Side-chain replacements in an antibody Fv against UPF0235 protein CO001_02975

The target is the bacterial UPF0235 protein CO001_02975: MLIKVKVFPNSQKEEVVQSDENTFEIKVRERPVQGKANARARTLLAEYLKIPPENLWLKKGARQRNKIFEILAERIMREPH

The starting Fv, numbered sequentially along each chain, is: VH: EVQLQESGAELMKPGASVKISCKATGYTFTISSMEWIKQRPGHSLEWIGEIYLEFGEIYYNEKVKGKVTFTADASSNTAYMQLSSLTSEDSAVYYCARYYSRNRYWGQGTTLTVSS VL: DIELTQSPATLSVTPGDSVSLSCRASQSVDGNLHWYQQKSHESPRLLIKYASIRQSGIPSRFSGSGSGTDFTLSINSVETEDFGVYFCQQNYDDPYTFGGGTKLDIK

Here is the predicted structure of the unmutated complex.
Amino acid sequence: MLIKVKVFPNSQKEEVVQSDENTFEIKVRERPVQGKANARARTLLAEYLKIPPENLWLKKGARQRNKIFEILAERIMREPH
Amino acid sequence: EVQLQESGAELMKPGASVKISCKATGYTFTISSMEWIKQRPGHSLEWIGEIYLEFGEIYYNEKVKGKVTFTADASSNTAYMQLSSLTSEDSAVYYCARYYSRNRYWGQGTTLTVSS
Amino acid sequence: DIELTQSPATLSVTPGDSVSLSCRASQSVDGNLHWYQQKSHESPRLLIKYASIRQSGIPSRFSGSGSGTDFTLSINSVETEDFGVYFCQQNYDDPYTFGGGTKLDIK
Repeated sequence: MLIKVKVFPNSQKEEVVQSDENTFEIKVRERPVQGKANARARTLLAEYLKIPPENLWLKKGARQRNKIFEILAERIMREPH
Repeated sequence: EVQLQESGAELMKPGASVKISCKATGYTFTISSMEWIKQRPGHSLEWIGEIYLEFGEIYYNEKVKGKVTFTADASSNTAYMQLSSLTSEDSAVYYCARYYSRNRYWGQGTTLTVSS
Repeated sequence: DIELTQSPATLSVTPGDSVSLSCRASQSVDGNLHWYQQKSHESPRLLIKYASIRQSGIPSRFSGSGSGTDFTLSINSVETEDFGVYFCQQNYDDPYTFGGGTKLDIK
């Protein structure tokens, strides 16, 4: 399952806002260097979605503000089997 | 059983156009994304691009811009790749690929031969 | 474009040997590096995703490691069905790219 995310690094606070069913905006305090902002965004998103962080991976946009994450879990409560 | 079924082999002349299909079978749901990969004989794999139906986004490898067009029909679970202005450099096997339910699925490949 | 350089180009082994295949990226791809196996006349098969996560159904003798620019696919106790070509692939930045491959020959 794919999740679209816009990441705002260097923010004064951490925040996760859902703007559509599978679309989020995430503020992180970390700078956009050495993957730190991406790693923190991944952790906040996994916490918000209540899934293990190891089931959430950045699929596209590592160097872009607009990103796509992939959920590796076989069960997603929002999609039927 | 989940499968990606590509359209059959094509023999084409230079300058023509061809449309390759990739149908997801074995389940009923909307195609959310599809990647397309090219492999020329004796060469490595080349990423052509991807379509994200859920987000309405299409990404092409810059090297194929203007040659390739991706479309999809969600109602038939089918993705399409059209190649235009064919040359011998387009002779290759073309794969579609996607993730579903923890697995990565590949089509069986469509062999395209372009010769005069 | 991010170039992936695989080594060795060919590796000949006896079943039961353990081997390591190398993939080096021209710039950091963080953990966005994947490993595929392709046998003659077949579609590629995903082995390892995101550097170290074994794909469902892949035998435990396959493992991946690395991050940044240097990545390794390890095969512990090679079996006769393991021969073929192995490719690394990055999805860190567009265009996604593949390595040139390592051919594993079984003696």

All structures and effects described here are computed predictions, not measurements.

The first variant is heavy-chain Y100T, in CDR-H3, where the tyrosine makes no steady target contact. This replacement is predicted to improve binding. T100 only grazes target E70, and heavy-chain R102 loses its hydrogen bond to the target L72 backbone, so the contacts do not explain the gain. Y100T is carried forward in the working design.

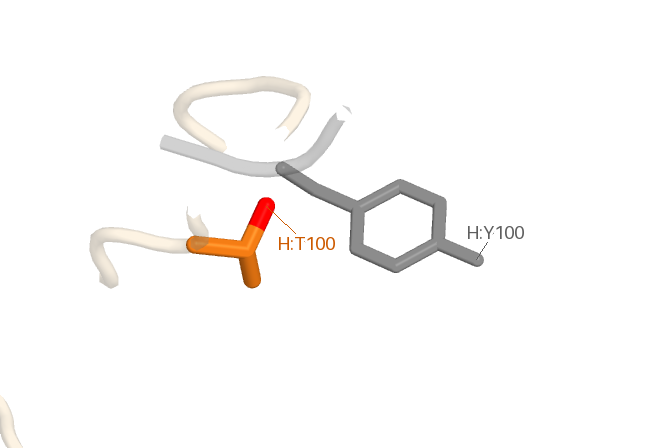
Heavy-chain Y100T, with no target residue near enough to draw; close-ups show old side chains in gray, new ones in orange and target residues in blue. Dashes in these pictures mark polar contacts in a single prediction; a bond that most other predictions lack is treated as absent in the text.

Light-chain R54S replaces a CDR-L2 arginine that has no lasting contact with the target. The variant shows essentially unchanged predicted binding. Serine makes no contact either, which probably explains why the lost charge matters little. The working design keeps R54.

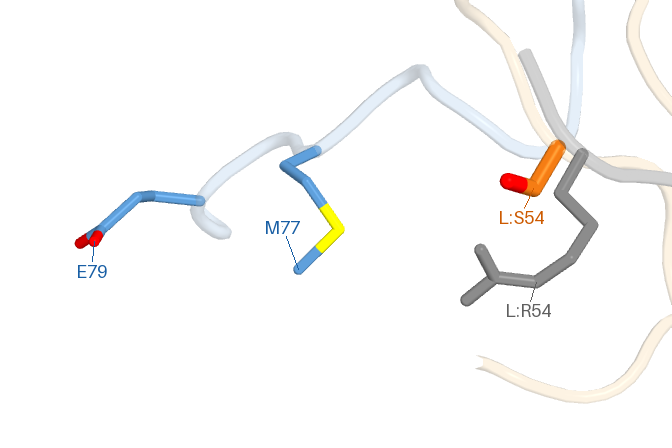
Light-chain R54S with target M77 and E79.

Heavy-chain Y52W enlarges a CDR-H2 tyrosine that rests against target L2, K60 and I68 and hydrogen-bonds to K59. It is expected to lower affinity sharply. Tryptophan keeps the packing but lacks the hydrogen bond, and the Fv shifts, breaking the salt bridges from heavy-chain E35 and E50 to target K59. The site may suit tyrosine's size and hydroxyl better than a bulkier ring. Y52 stays.

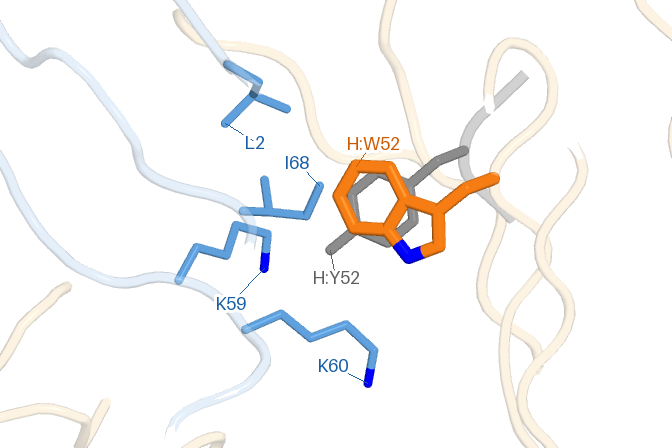
Heavy-chain Y52W with target L2, K59, K60 and I68.

Light-chain Y50H alters a CDR-L2 tyrosine that lies against target W57 and L72 and hydrogen-bonds to E70. In the prediction, this variant binds far less strongly than the working design. Histidine only brushes W57, the pose moves, and the same K59 salt bridges disappear. The smaller ring probably cannot cover the hydrophobic patch and reach E70. Y50 is retained.

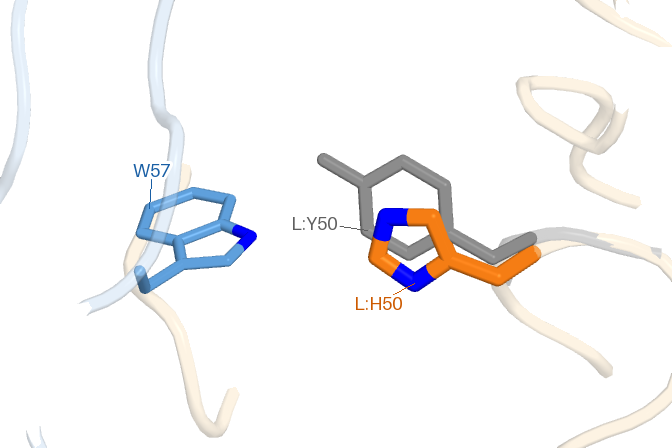
Light-chain Y50H with target W57, the old binder overlaid on the new pose.

Next, heavy-chain Y59Q+R102Y is combined with light-chain Q27Y+G31I. Heavy-chain Y59 and R102 contact target K60 and I76, respectively, while light-chain Q27 hydrogen-bonds to target R63 and G31 grazes W57. The predicted effect on affinity is strongly detrimental. No reliable binding orientation emerges, so the loss cannot be traced to any one replacement, and none is kept.

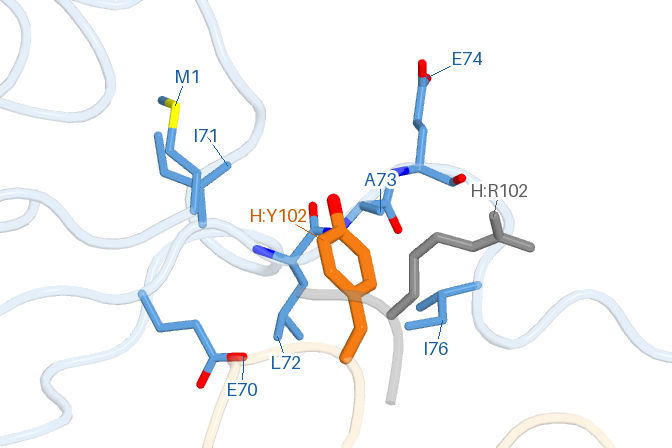
Heavy-chain R102Y with target M1, E70 through E74 and I76, the variant overlaid on the earlier pose.

Light-chain S56R changes a CDR-L2 serine with no steady target contact. It is predicted to be neutral for binding. The arginine just reaches target E74 without forming a salt bridge, suggesting that an opposite charge at the rim adds little unless it pairs closely. S56 remains.

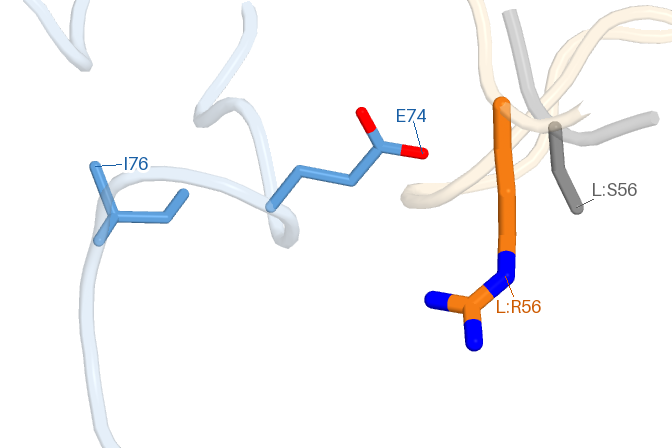
Light-chain S56R with target E74 and I76.

Heavy-chain Y59V comes with light-chain Q27E+G31K+D94A. Besides the Y59, Q27 and G31 contacts just described, this involves the salt bridge from light-chain D94 to target K60. The variant shows reduced predicted binding. In a shifted pose, E27 pairs with target R63, V59 and A94 lie near target Q64, and K31 finds no partner. Heavy-chain E35 switches from target K59 to K60. Removing both an aromatic neighbor and an acidic partner of K60 may outweigh the new salt bridges. The working design is unchanged.

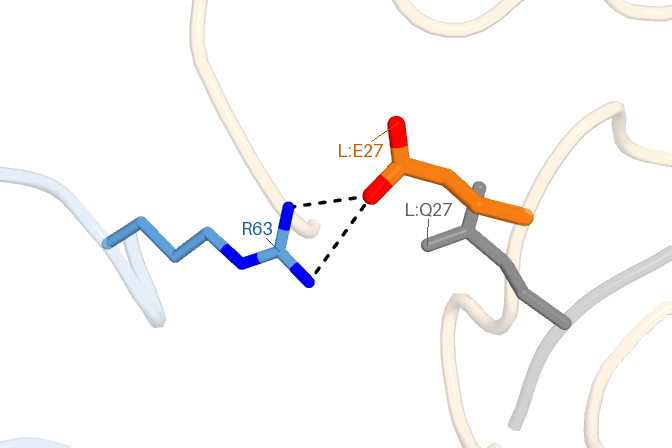
Light-chain Q27E with target R63.

Light-chain Y92S shrinks a CDR-L3 tyrosine that sits against target A62. It is expected to lower affinity. Serine hardly reaches A62, light-chain Q27 loses its hydrogen bond to target R63, and heavy-chain Y99 loses its packing against target E70. The ring likely both covers this target loop and steadies neighboring contacts. Y92 stays.

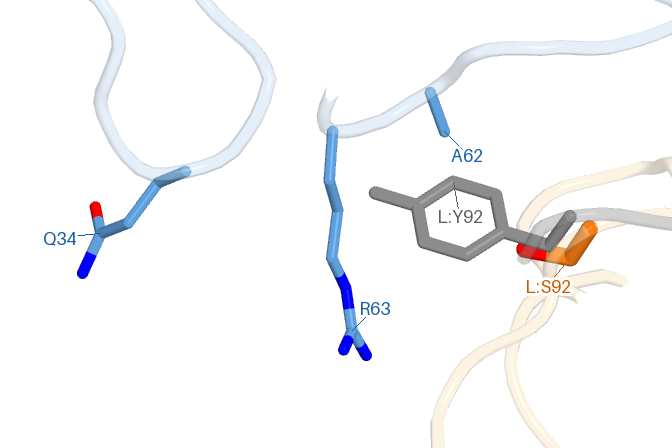
Light-chain Y92S with target Q34, A62 and R63.

Heavy-chain Y52E+S101F+R102Y is joined by light-chain Y50W. Y52 and Y50 hold the two hydrophobic patches described above, R102 contacts target I76, and S101 skims target M1, E70, I71, A73 and I76. This variant appears in the model to bind less strongly than the working design. The pose moves and F101 settles against target W57 and L72, but E52 retains only L2, W50 retains only W57, and Y102 makes glancing contacts. Weakening two tyrosine sites may cost more than F101 adds. The set is dropped.

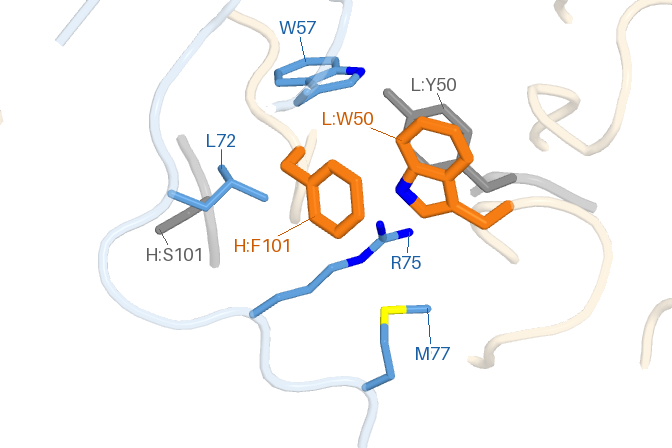
Heavy-chain S101F and light-chain Y50W with target W57, L72, R75 and M77, the old binder overlaid on the new pose.

Heavy-chain Y99V accompanies light-chain N32T+Y92F+Y96R. Y99 lies against target K59 and E70, hydrogen-bonding to the latter, and Y92 covers A62. N32 hydrogen-bonds to the target L58 backbone, and Y96 to the K59 backbone and to K60. The predicted effect on affinity is highly unfavorable. As the Fv shifts, V99 meets target W57 and F92 adds contact with R63, but T32 loses touch and R96 sits close to K60. Repulsion between those two positive charges is a plausible cause, though it is not tested alone. Nothing is carried forward.

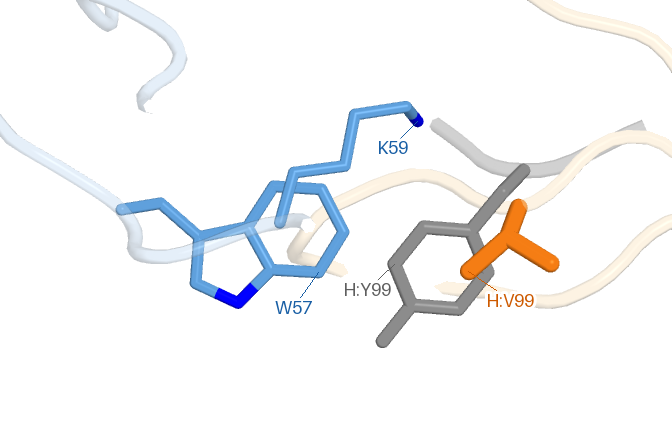
Heavy-chain Y99V with target W57 and K59, the old binder overlaid on the new pose.

Heavy-chain Y52R+F55W+S101H is paired with light-chain I53L. Y52 and F55 share target L2 and I68, with F55 also covering I3 and K4. S101 touches the target lightly, and I53 rests on target W57. Together, these replacements are a major predicted setback for binding. The model finds no dependable pose, leaving the cause uncertain, although arginine would bring positive charge to a site flanked by target K59 and K60. The working design stands.

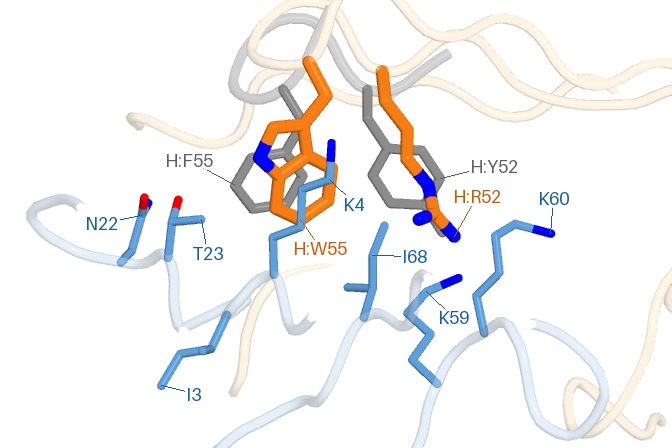
Heavy-chain F55W and Y52R with target I3, K4, N22, T23, K59, K60 and I68, the variant overlaid on the earlier pose.

Light-chain R54K returns to the CDR-L2 arginine that lacks a steady target partner. The variant shows about the same predicted binding. Lysine, like serine, stays out of contact, supporting the view that this position lies outside the interface. R54 is kept.

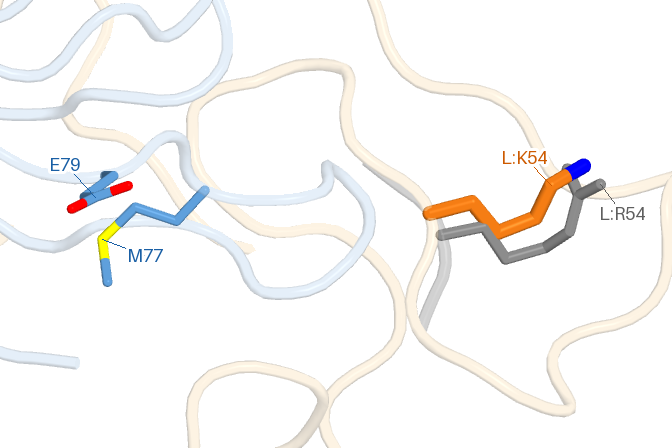
Light-chain R54K with target M77 and E79.

Heavy-chain E54Y+Y59T+N103V is combined with light-chain Q27D. E54 and Q27 hydrogen-bond to target N22 and R63, respectively, Y59 lies against K60, and N103 grazes I76. The combination is expected to lower affinity greatly. Y54 hydrogen-bonds to target E21 and D27 pairs with R63, but T59 scarcely reaches K60, V103 makes no contact, and the pose shifts. All three variants that replace heavy-chain Y59 fare worse, hinting that its ring matters, but all also alter light-chain Q27. These replacements are discarded.

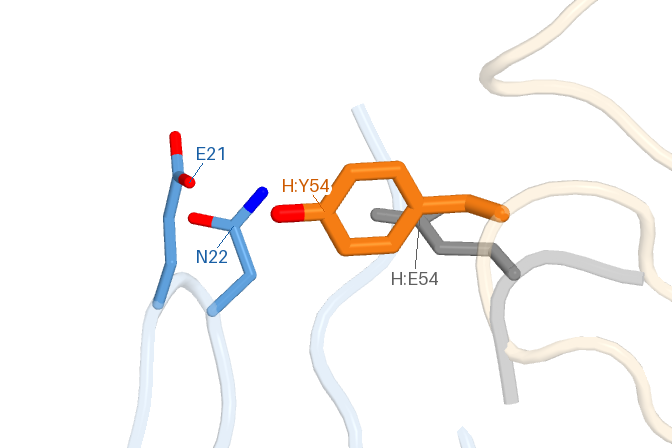
Heavy-chain E54Y with target E21 and N22.

Heavy-chain E57R+Y99W comes with light-chain Y50G+R54K. E57 forms a salt bridge with target K4, Y99 and Y50 both hydrogen-bond to target E70, and R54 has no partner. The model suggests that this variant binds less strongly than the working design. R57, G50 and K54 make no steady contact, while W99 meets target W57 in a shifted pose. Reversing the charge opposite K4 and removing the Y50 ring are likely costs, since R54K alone changes little. The set is not adopted.

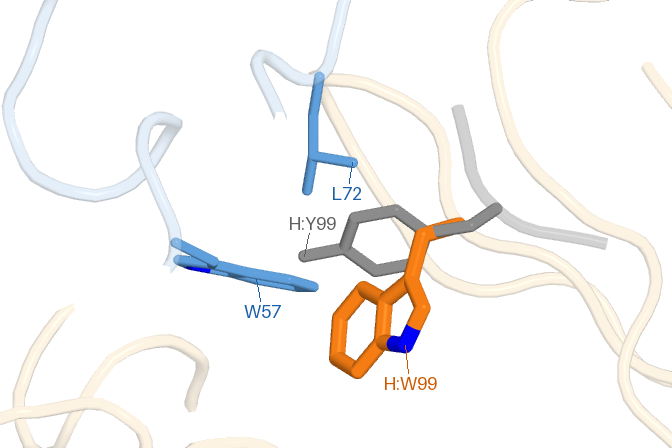
Heavy-chain Y99W with target W57 and L72, the old binder overlaid on the new pose.

Heavy-chain Y99T+S101Y is joined by light-chain D30E+G31I. Y99 contacts target K59 and E70, S101 skims the surface around I76, G31 grazes W57, and D30 has no steady partner. The predicted effect on affinity is beneficial. The Fv shifts, placing Y101 against target W57, L72 and I76, while T99 touches W57 and makes a backbone hydrogen bond to K59. Light-chain E30 contacts target Q34 and hydrogen-bonds to the G35 backbone, whereas I31 makes no steady contact.

Broader hydrophobic coverage and the new loop contacts may explain the gain, but no replacement can be credited alone. Heavy-chain S101F and light-chain G31I each appeared in poorer combinations. The K59 salt bridges are lost here too, so their loss cannot by itself explain earlier setbacks. All four replacements enter the working design.

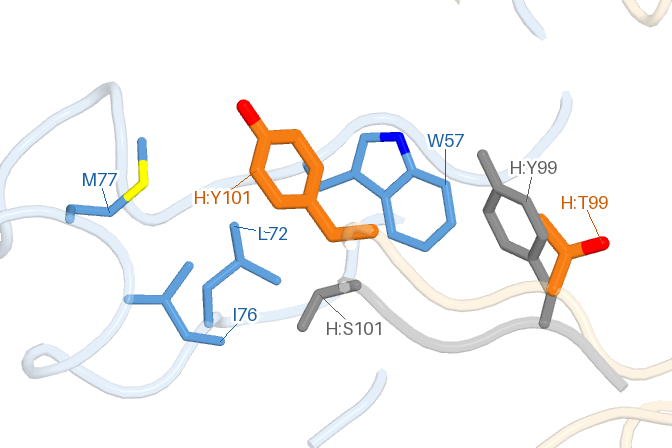
Heavy-chain S101Y and Y99T with target W57, L72, I76 and M77, the old binder overlaid on the new pose.

The best design therefore carries heavy-chain Y99T+Y100T+S101Y and light-chain D30E+G31I. It is predicted to bind far better than the starting Fv, with moderate confidence in the modelled interface.

Its sequence is: VH: EVQLQESGAELMKPGASVKISCKATGYTFTISSMEWIKQRPGHSLEWIGEIYLEFGEIYYNEKVKGKVTFTADASSNTAYMQLSSLTSEDSAVYYCARTTYRNRYWGQGTTLTVSS VL: DIELTQSPATLSVTPGDSVSLSCRASQSVEINLHWYQQKSHESPRLLIKYASIRQSGIPSRFSGSGSGTDFTLSINSVETEDFGVYFCQQNYDDPYTFGGGTKLDIK

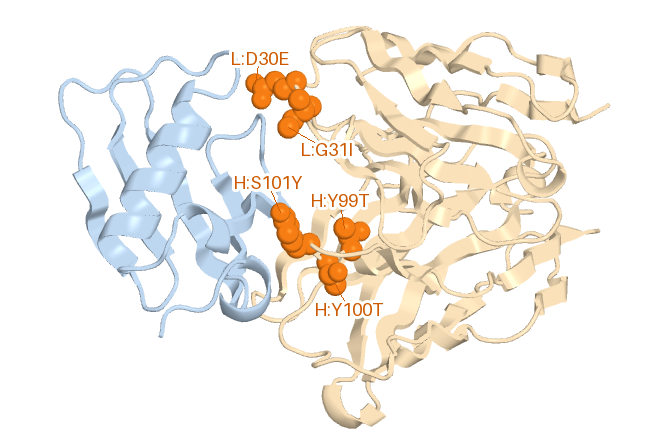
The final complex, with the target in pale blue, the binder in pale orange and side chains that differ from the start as orange spheres.

For this target, the predictions favor aromatic cover on two hydrophobic patches. Heavy-chain Y52 and F55 cover the one around target L2 and I68. Heavy-chain Y101, beside a small T99, covers target W57, L72 and I76, with light-chain Y50 hydrogen-bonding to W57. Light-chain Y92 supplies another ring against target A62 and R63.

Around these patches, the models favor acids and hydrogen-bonding groups facing the target's positive charges. Heavy-chain E57 meets target K4, heavy-chain E50 and light-chain D94 and Y96 meet K60, and light-chain Q27 and D93 meet R63. Heavy-chain Y59 lies against target K60, heavy-chain S33 hydrogen-bonds to K59, and light-chain E30 reaches the Q34–G35 loop.

The predictions argue against replacing heavy-chain Y52 or light-chain Y50, even with other aromatics, and against shrinking light-chain Y92. Less certainly, since the evidence comes from combinations, they disfavor positive side chains facing the target's lysines. The replacements tried at light-chain R54 and S56 offer little predicted gain.